# Design review: a minibinder against a DUF7660 domain-containing protein

A tryptophan set in a helix, beside a loop bearing histidine and tyrosine, marks this site on the target, a DUF7660 domain-containing protein. A 94-residue minibinder meets it mainly through its β-strands. All structures and binding effects here are computed, not measured.

Target sequence: MQKTLFEIVNEVQDEATFIAFLSALSIDRQAHGDEWQQDSIDSFLEAAVDWGRESVEGLTHYEKPDNPWKRCAQIMYMGKIYE

Starting binder: MKKLYQVVVIVYYKGGLMTVIAKIKAESMLDAIREAYKEAVKELKEKKIKEYTMIIKARNLDSGKREIFKFDYKGGKYTPIKNANPRFKEIVNQ

Computed backbone of the complex, before any changes:
Amino acid sequence: MQKTLFEIVNEVQDEATFIAFLSALSIDRQAHGDEWQQDSIDSFLEAAVDWGRESVEGLTHYEKPDNPWKRCAQIMYMGKIYE
Amino acid sequence: MKKLYQVVVIVYYKGGLMTVIAKIKAESMLDAIREAYKEAVKELKEKKIKEYTMIIKARNLDSGKREIFKFDYKGGKYTPIKNANPRFKEIVNQ
């Protein structure tokens, strides 16, 4: 079965799966670039930072994972879609 | 006349994130948002997720006009998040 990018993020748990996520994120930029809410590296990083800071203590239905690989993957993923 | 919208749905739930990103031709922005909302809810039900926060961001790709809706869902009840768009009930009440 094909997995969506957000499903890949949710499955990150170690270095290997994090690297797999980075590969998937790169492919997603090439194949679905028009879905990305940011059009530059600068704005992508700014969005990731903004979401990361806003969610550092968790959010109403979001629990920050104990696994740092998964948390980092979530932050990077939000760089695509967070405004 | 149908117009093209881009809709981003972000869902926070215990154990993860879920998103729906779609380009939708629809008669109105509200119709496009409802379509993306229904797709997100279908997946949430399949995954048996019963409590979540949903954020829906929509953009008319021709005009650039934008709308955002934010709400919590728990136990069959939708609760708008403070300063949210007051029209959220038009989305959740089909």

Each mutant is built on the parent sequence, meaning the best design up to that point.

## Strands 1 and 2 against the target helices

Relative to the parent sequence, L17→D with I21→L makes the predicted interaction weaker. On the parent's strand 2, L17 rests against target Y62 and Q74, and I21 against target E35. Putting a charge in place of a packed leucine is plausibly costly, but the mutant cannot be placed reliably on the target, so its contacts offer no explanation.

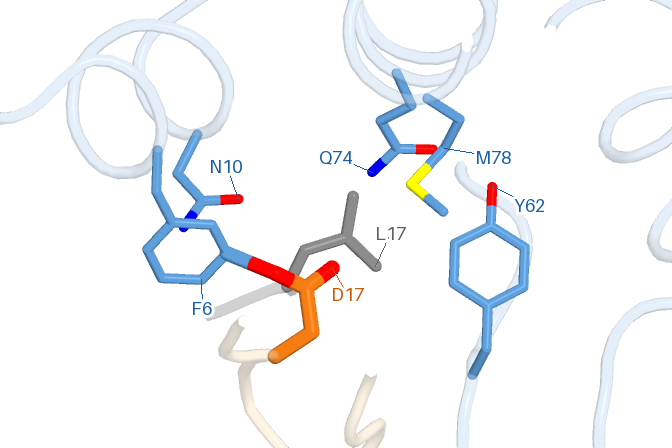
L17→D near target F6, N10, Y62 and Q74, with the old side chain gray, the new one orange and target residues blue. These views use one predicted model apiece and draw its polar contacts as dashes; the text follows the consensus of the predictions, so the two can differ.

Applied to the parent sequence, I10→N with Y13→I is predicted to disfavor binding. On binder strand 1, I10 sits against target M78 and I81, while Y13 hydrogen-bonds to target N10 and pairs with the backbone of target H61. The mutant's binding geometry is uncertain. By chemistry alone, asparagine is a poor match for nonpolar neighbors, and isoleucine lacks tyrosine's hydroxyl.

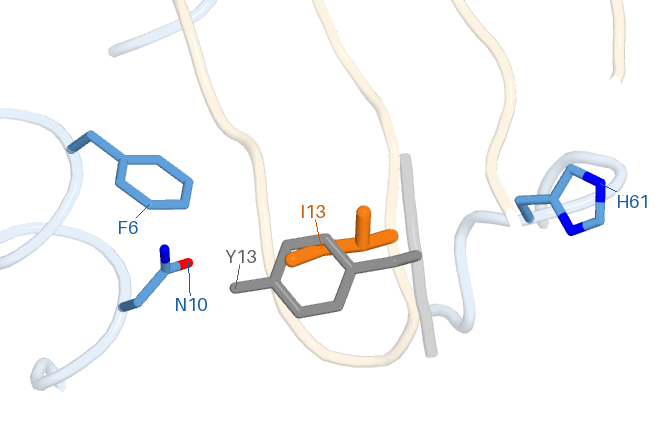
Y13→I with target F6, N10 and H61.

The modelled effect of I21→K with R59→K is reduced target engagement. Binder I21 leans on target E35, whereas R59 on strand 3 has no persistent partner in this parent. Lysine might seem a natural match for that glutamate, but no dependable complex emerges to show what either swap does.

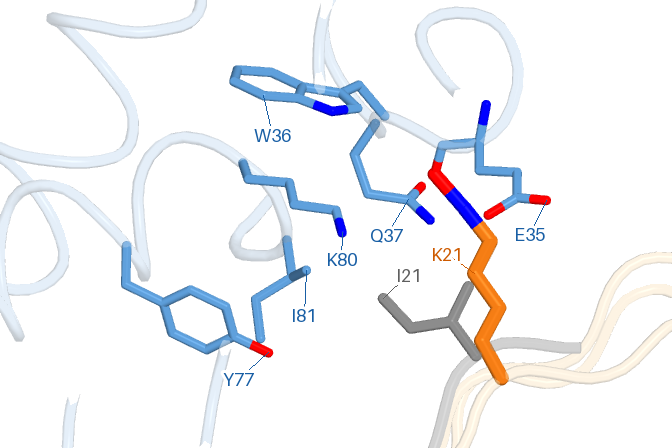
I21→K among target E35, Q37, Y77, K80 and I81.

## The pocket beside target W51

Y12→F with K74→T makes the predicted interaction stronger than the parent's. On binder strand 1, Y12 hydrogen-bonds to target W51 and lies along target L59, H61 and Y62. F12 gives up that bond and nestles against target W51, Y62 and M78, suggesting that this pocket suits a wholly nonpolar ring.

On binder strand 4, T74 touches and hydrogen-bonds to target H61, where K74 has no lasting contact, although binder T53 loses its bond to that histidine. Either swap could account for the gain, and both are carried forward.

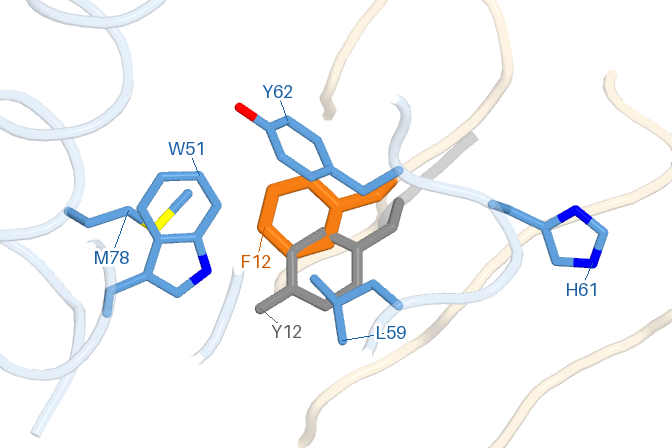
Y12→F with target W51, L59, H61, Y62 and M78.

## Helix 1 and target F6

Applied to the new parent sequence, E43→M favors binding in the model. E43, on binder helix 1, only grazes target F6, and in the starting design it lies near the like-charged target E7. Methionine settles against the F6 ring. Better nonpolar contact and relief of charge repulsion are both likely contributors. M43 joins the parent sequence.

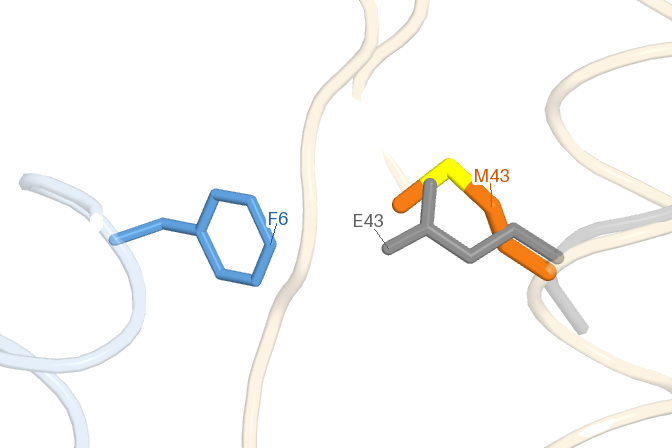
E43→M beside target F6.

## Strand 4 across target E54 and T60

With K70→N and D72→L, computed engagement is reduced relative to the parent. Binder K70 forms a salt bridge with target E54 and a hydrogen bond with target Y82, and the shorter, neutral asparagine keeps neither. Binder L72 still touches target T60 but cannot make the aspartate's hydrogen bond to it.

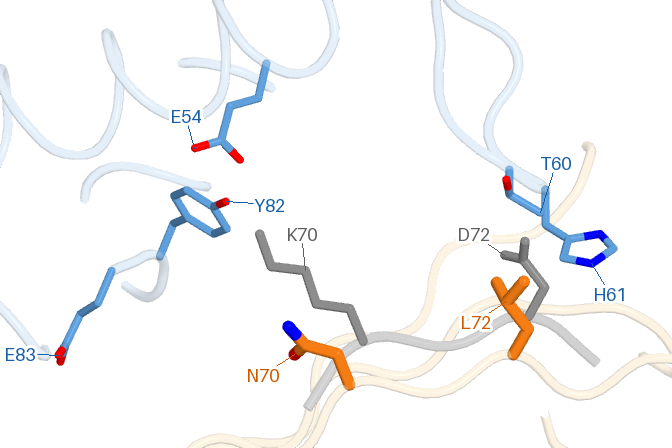
K70→N and D72→L with target E54, T60, H61 and Y82.

Relative to the parent sequence, K70→N alone makes the predicted interaction weaker. The links to target E54 and Y82 vanish again, and binder D72 loses its hydrogen bond to target T60 despite being unchanged. This swap is thus enough to cause a loss, probably because the position needs lysine's reach and charge.

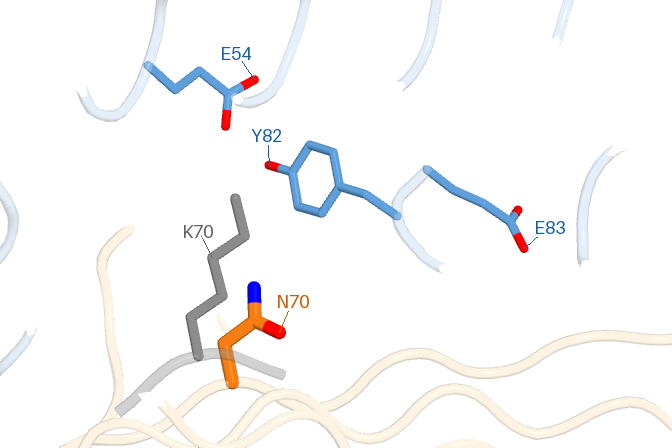
K70→N with target E54, Y82 and E83.

## The edge at target D34 and E35

Q6→H with I21→D is expected to disfavor binding strongly. On binder strand 1, Q6 hydrogen-bonds to target Q37 and the backbone of target D34, while histidine merely rests on target E35. Binder D21 abandons the isoleucine's contact with E35 and only brushes target K80, perhaps repelled by this acidic edge. Binder V8 and T19 also lose their packing against target Q37 and I81, respectively.

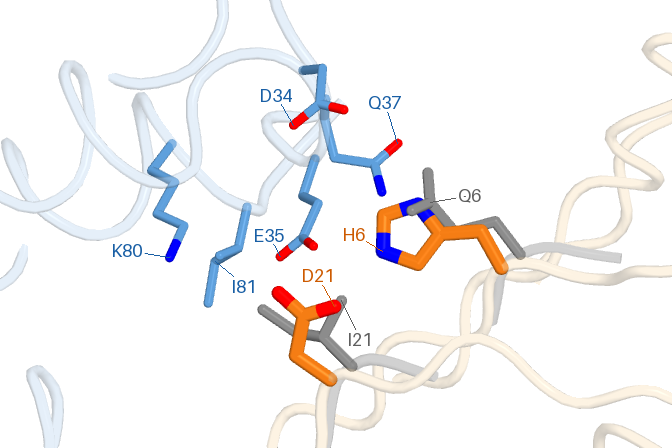
Q6→H and I21→D with target D34, E35, Q37 and K80.

## Binder position 12 and the aromatic pocket

The predicted effect of Q6→E with F12→V is reduced engagement. Binder E6 keeps the bond to target Q37 but loses the one to the target D34 backbone, consistent with glutamate lacking an amide donor. Binder V12 reaches target W51 and Y62 but falls short of L59 and M78, which phenylalanine touches in this parent. Either loss may matter.

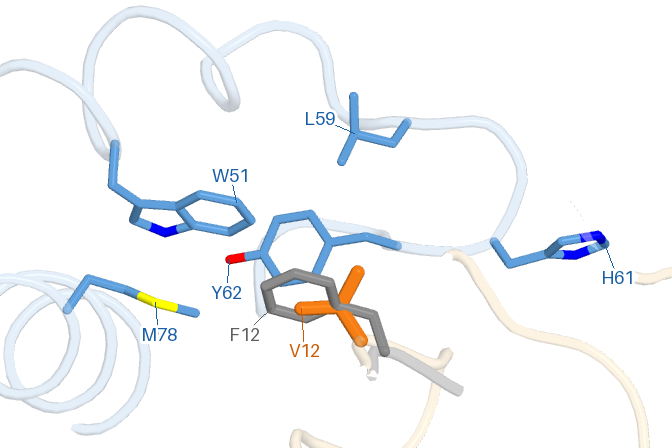
F12→V with target W51, L59, Y62 and M78.

Compared with the parent, F12→D with Y52→H makes the modelled interaction far weaker. Binder D12 retains only target Y62, while position 52 on strand 3 skims target H61 both before and after. A carboxylate in a nonpolar pocket is the likelier cause, though the swaps are not separated.

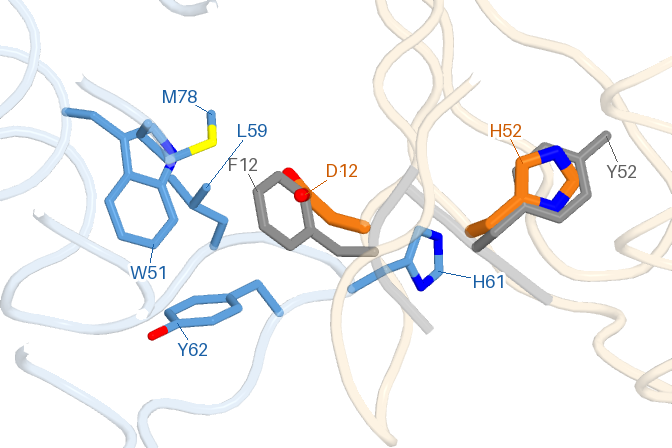
F12→D and Y52→H with target W51, H61, Y62 and M78.

Applied to the parent sequence, F12→W with K23→G strongly disfavors predicted binding. Binder W12 preserves the pocket contacts and adds a hydrogen bond to the backbone of target T60. On strand 2, G23 removes the salt bridge to target D34, and glycine also tends to destabilize strands. The contacts point toward position 23, but strain from the larger ring cannot be excluded.

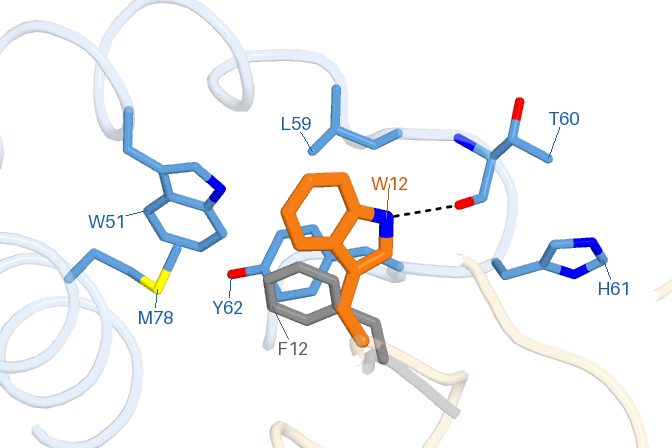
F12→W with target W51, L59, T60, Y62 and M78.

With F12→Q and I68→M, computed engagement falls below the parent's. Binder Q12 trades the ring's packing for a hydrogen bond to target W51, and M68 on strand 4 all but loses the isoleucine's contact with target E83. As with the original tyrosine, bonding to W51 appears less useful than packing against it, though neither comparison isolates position 12.

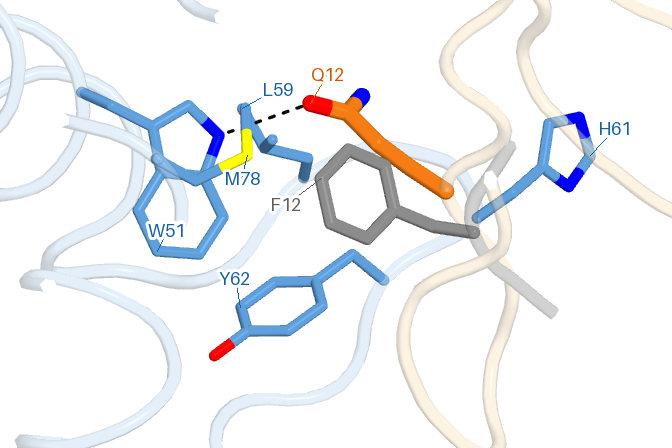
F12→Q with target W51, L59, Y62 and M78.

## The loops and rim of the interface

Relative to the parent sequence, K14→Y makes the predicted interaction weaker. K14, in a binder loop, is only marginally in contact with target H61, and tyrosine lies against target E63 instead. Hydrogen bonds around H61 rearrange, binder E51 loses its packing there, and binder F12 parts from target L59. The new contact may come at the price of a poorer fit along the target loop.

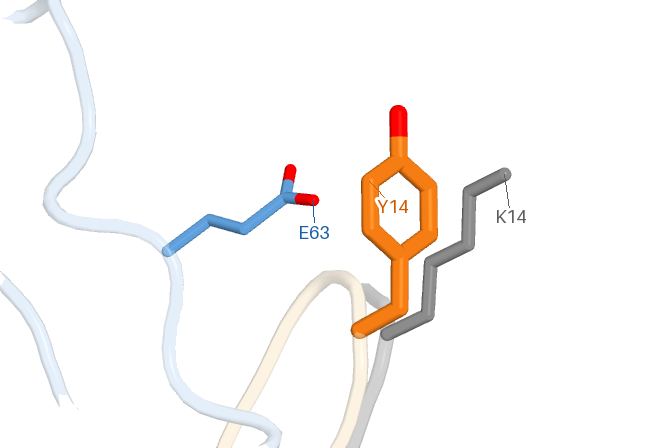
K14→Y beside target E63.

Q6→R with E51→S is modelled to disfavor binding. Binder R6 keeps the bond to the target D34 backbone but loses target Q37, the reverse of glutamate at this position. In a binder loop, the short S51 scarcely reaches target H61, which E51 lies against. Of the residues tried at position 6, only glutamine holds both partners.

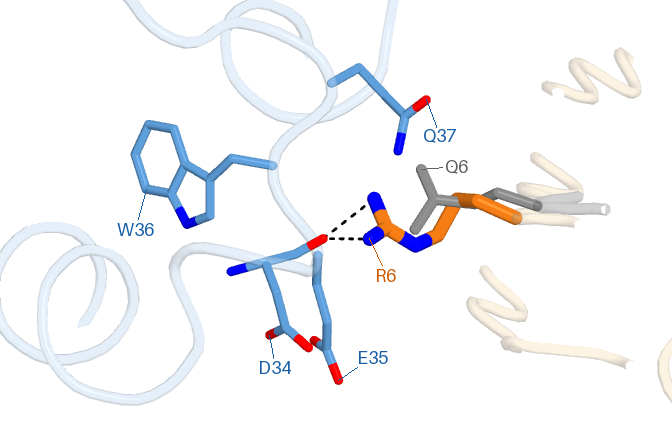
Q6→R with target D34, E35, W36 and Q37.

## The sheet face from target W51 to E83

The predicted effect of F12→S with K70→H is greatly reduced engagement. The small, polar binder S12 touches only target Y62, and binder H70 keeps neither of the lysine's links to target E54 and Y82. Weakening separate anchors at once could explain the size of the drop.

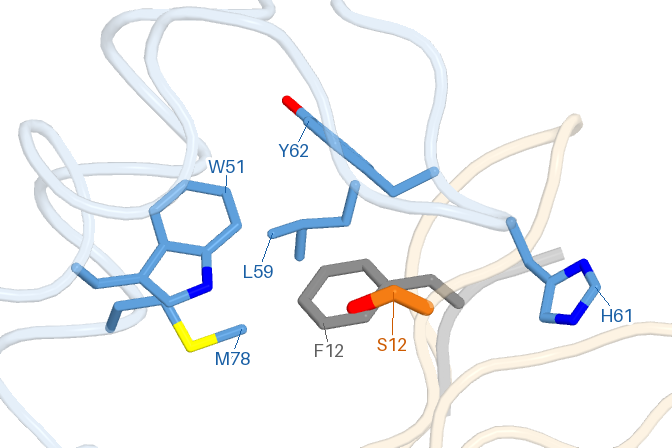
F12→S with target W51, L59, Y62 and M78.

Against the parent sequence, M18→V with K70→A makes the computed interaction far weaker. Binder A70 cannot reach target E54 or Y82. On strand 2, V18 still touches target F6 as methionine does, and binder T53 replaces E51 in packing against target H61. These contacts do not explain why the loss exceeds that of K70→N.

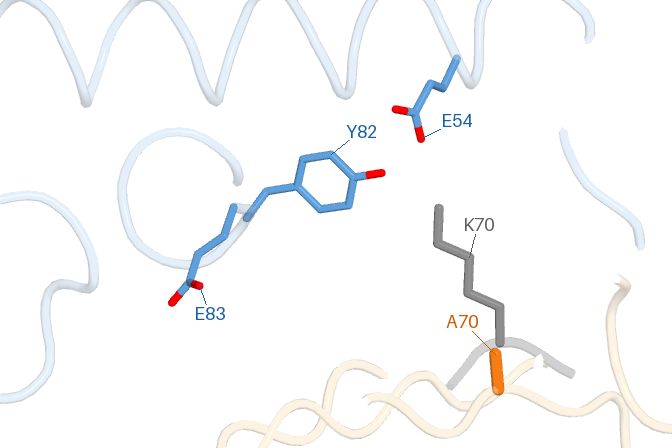
K70→A with target E54, Y82 and E83.

Applied to the parent sequence, K57→Q with D72→Y strongly favors predicted binding. On binder strand 3, K57 only skirts the target's C-terminal residues. Q57 hydrogen-bonds to the backbones of target I81 and E83 and fits against Y82 and E83. An amide can both donate and accept hydrogen bonds, which may suit this exposed backbone.

On strand 4, Y72 gives up the hydrogen bond to target T60 but stays packed against it. Binder T53 now bonds to the T60 backbone, and binder I10 gains contact with target Y82. The contacts change most at position 57, but the credit belongs to the pair, and both swaps are kept.

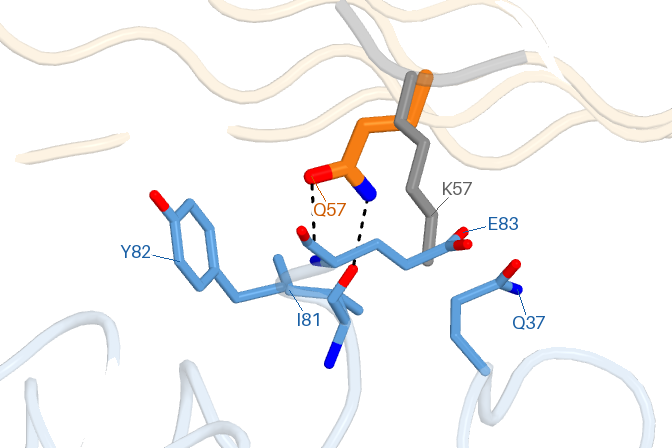
K57→Q with target Q37, I81, Y82 and E83.

## The whole interface

The best design carries Y12→F, E43→M, K57→Q, D72→Y and K74→T. It is predicted to bind far better than the start, with a confidently modelled interface.

Final binder: MKKLYQVVVIVFYKGGLMTVIAKIKAESMLDAIREAYKEAVKMLKEKKIKEYTMIIQARNLDSGKREIFKFYYTGGKYTPIKNANPRFKEIVNQ

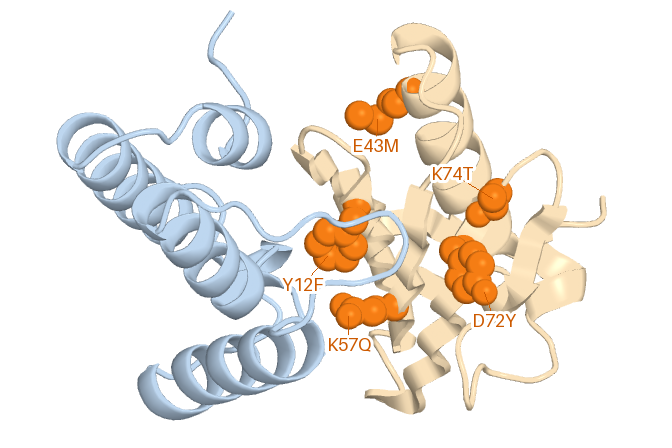
The final complex, with the target pale blue, the binder pale orange and side chains that differ from the start as orange spheres.

The predictions favor a nonpolar center, with binder F12 against target W51, Y62 and M78, flanked by I10, L17 and I21. Around it, they favor amides at binder positions 6 and 57 to bond with target backbone, K23 opposite target D34, and Y72 and T74 along target T60 and H61. These preferences all rest on paired swaps. Single swaps support lysine at binder position 70 for target E54 and Y82, lysine over tyrosine at 14, and methionine over glutamate at 43, although M43 is not among the final model's steady contacts.

The predictions argue against small or polar residues at binder position 12, charges at 17 or 21, and removing the lysines that meet the target's acidic residues. The favored binder fills the aromatic pocket with a plain phenyl ring and keeps its salt bridges and side-chain hydrogen bonds around the outside.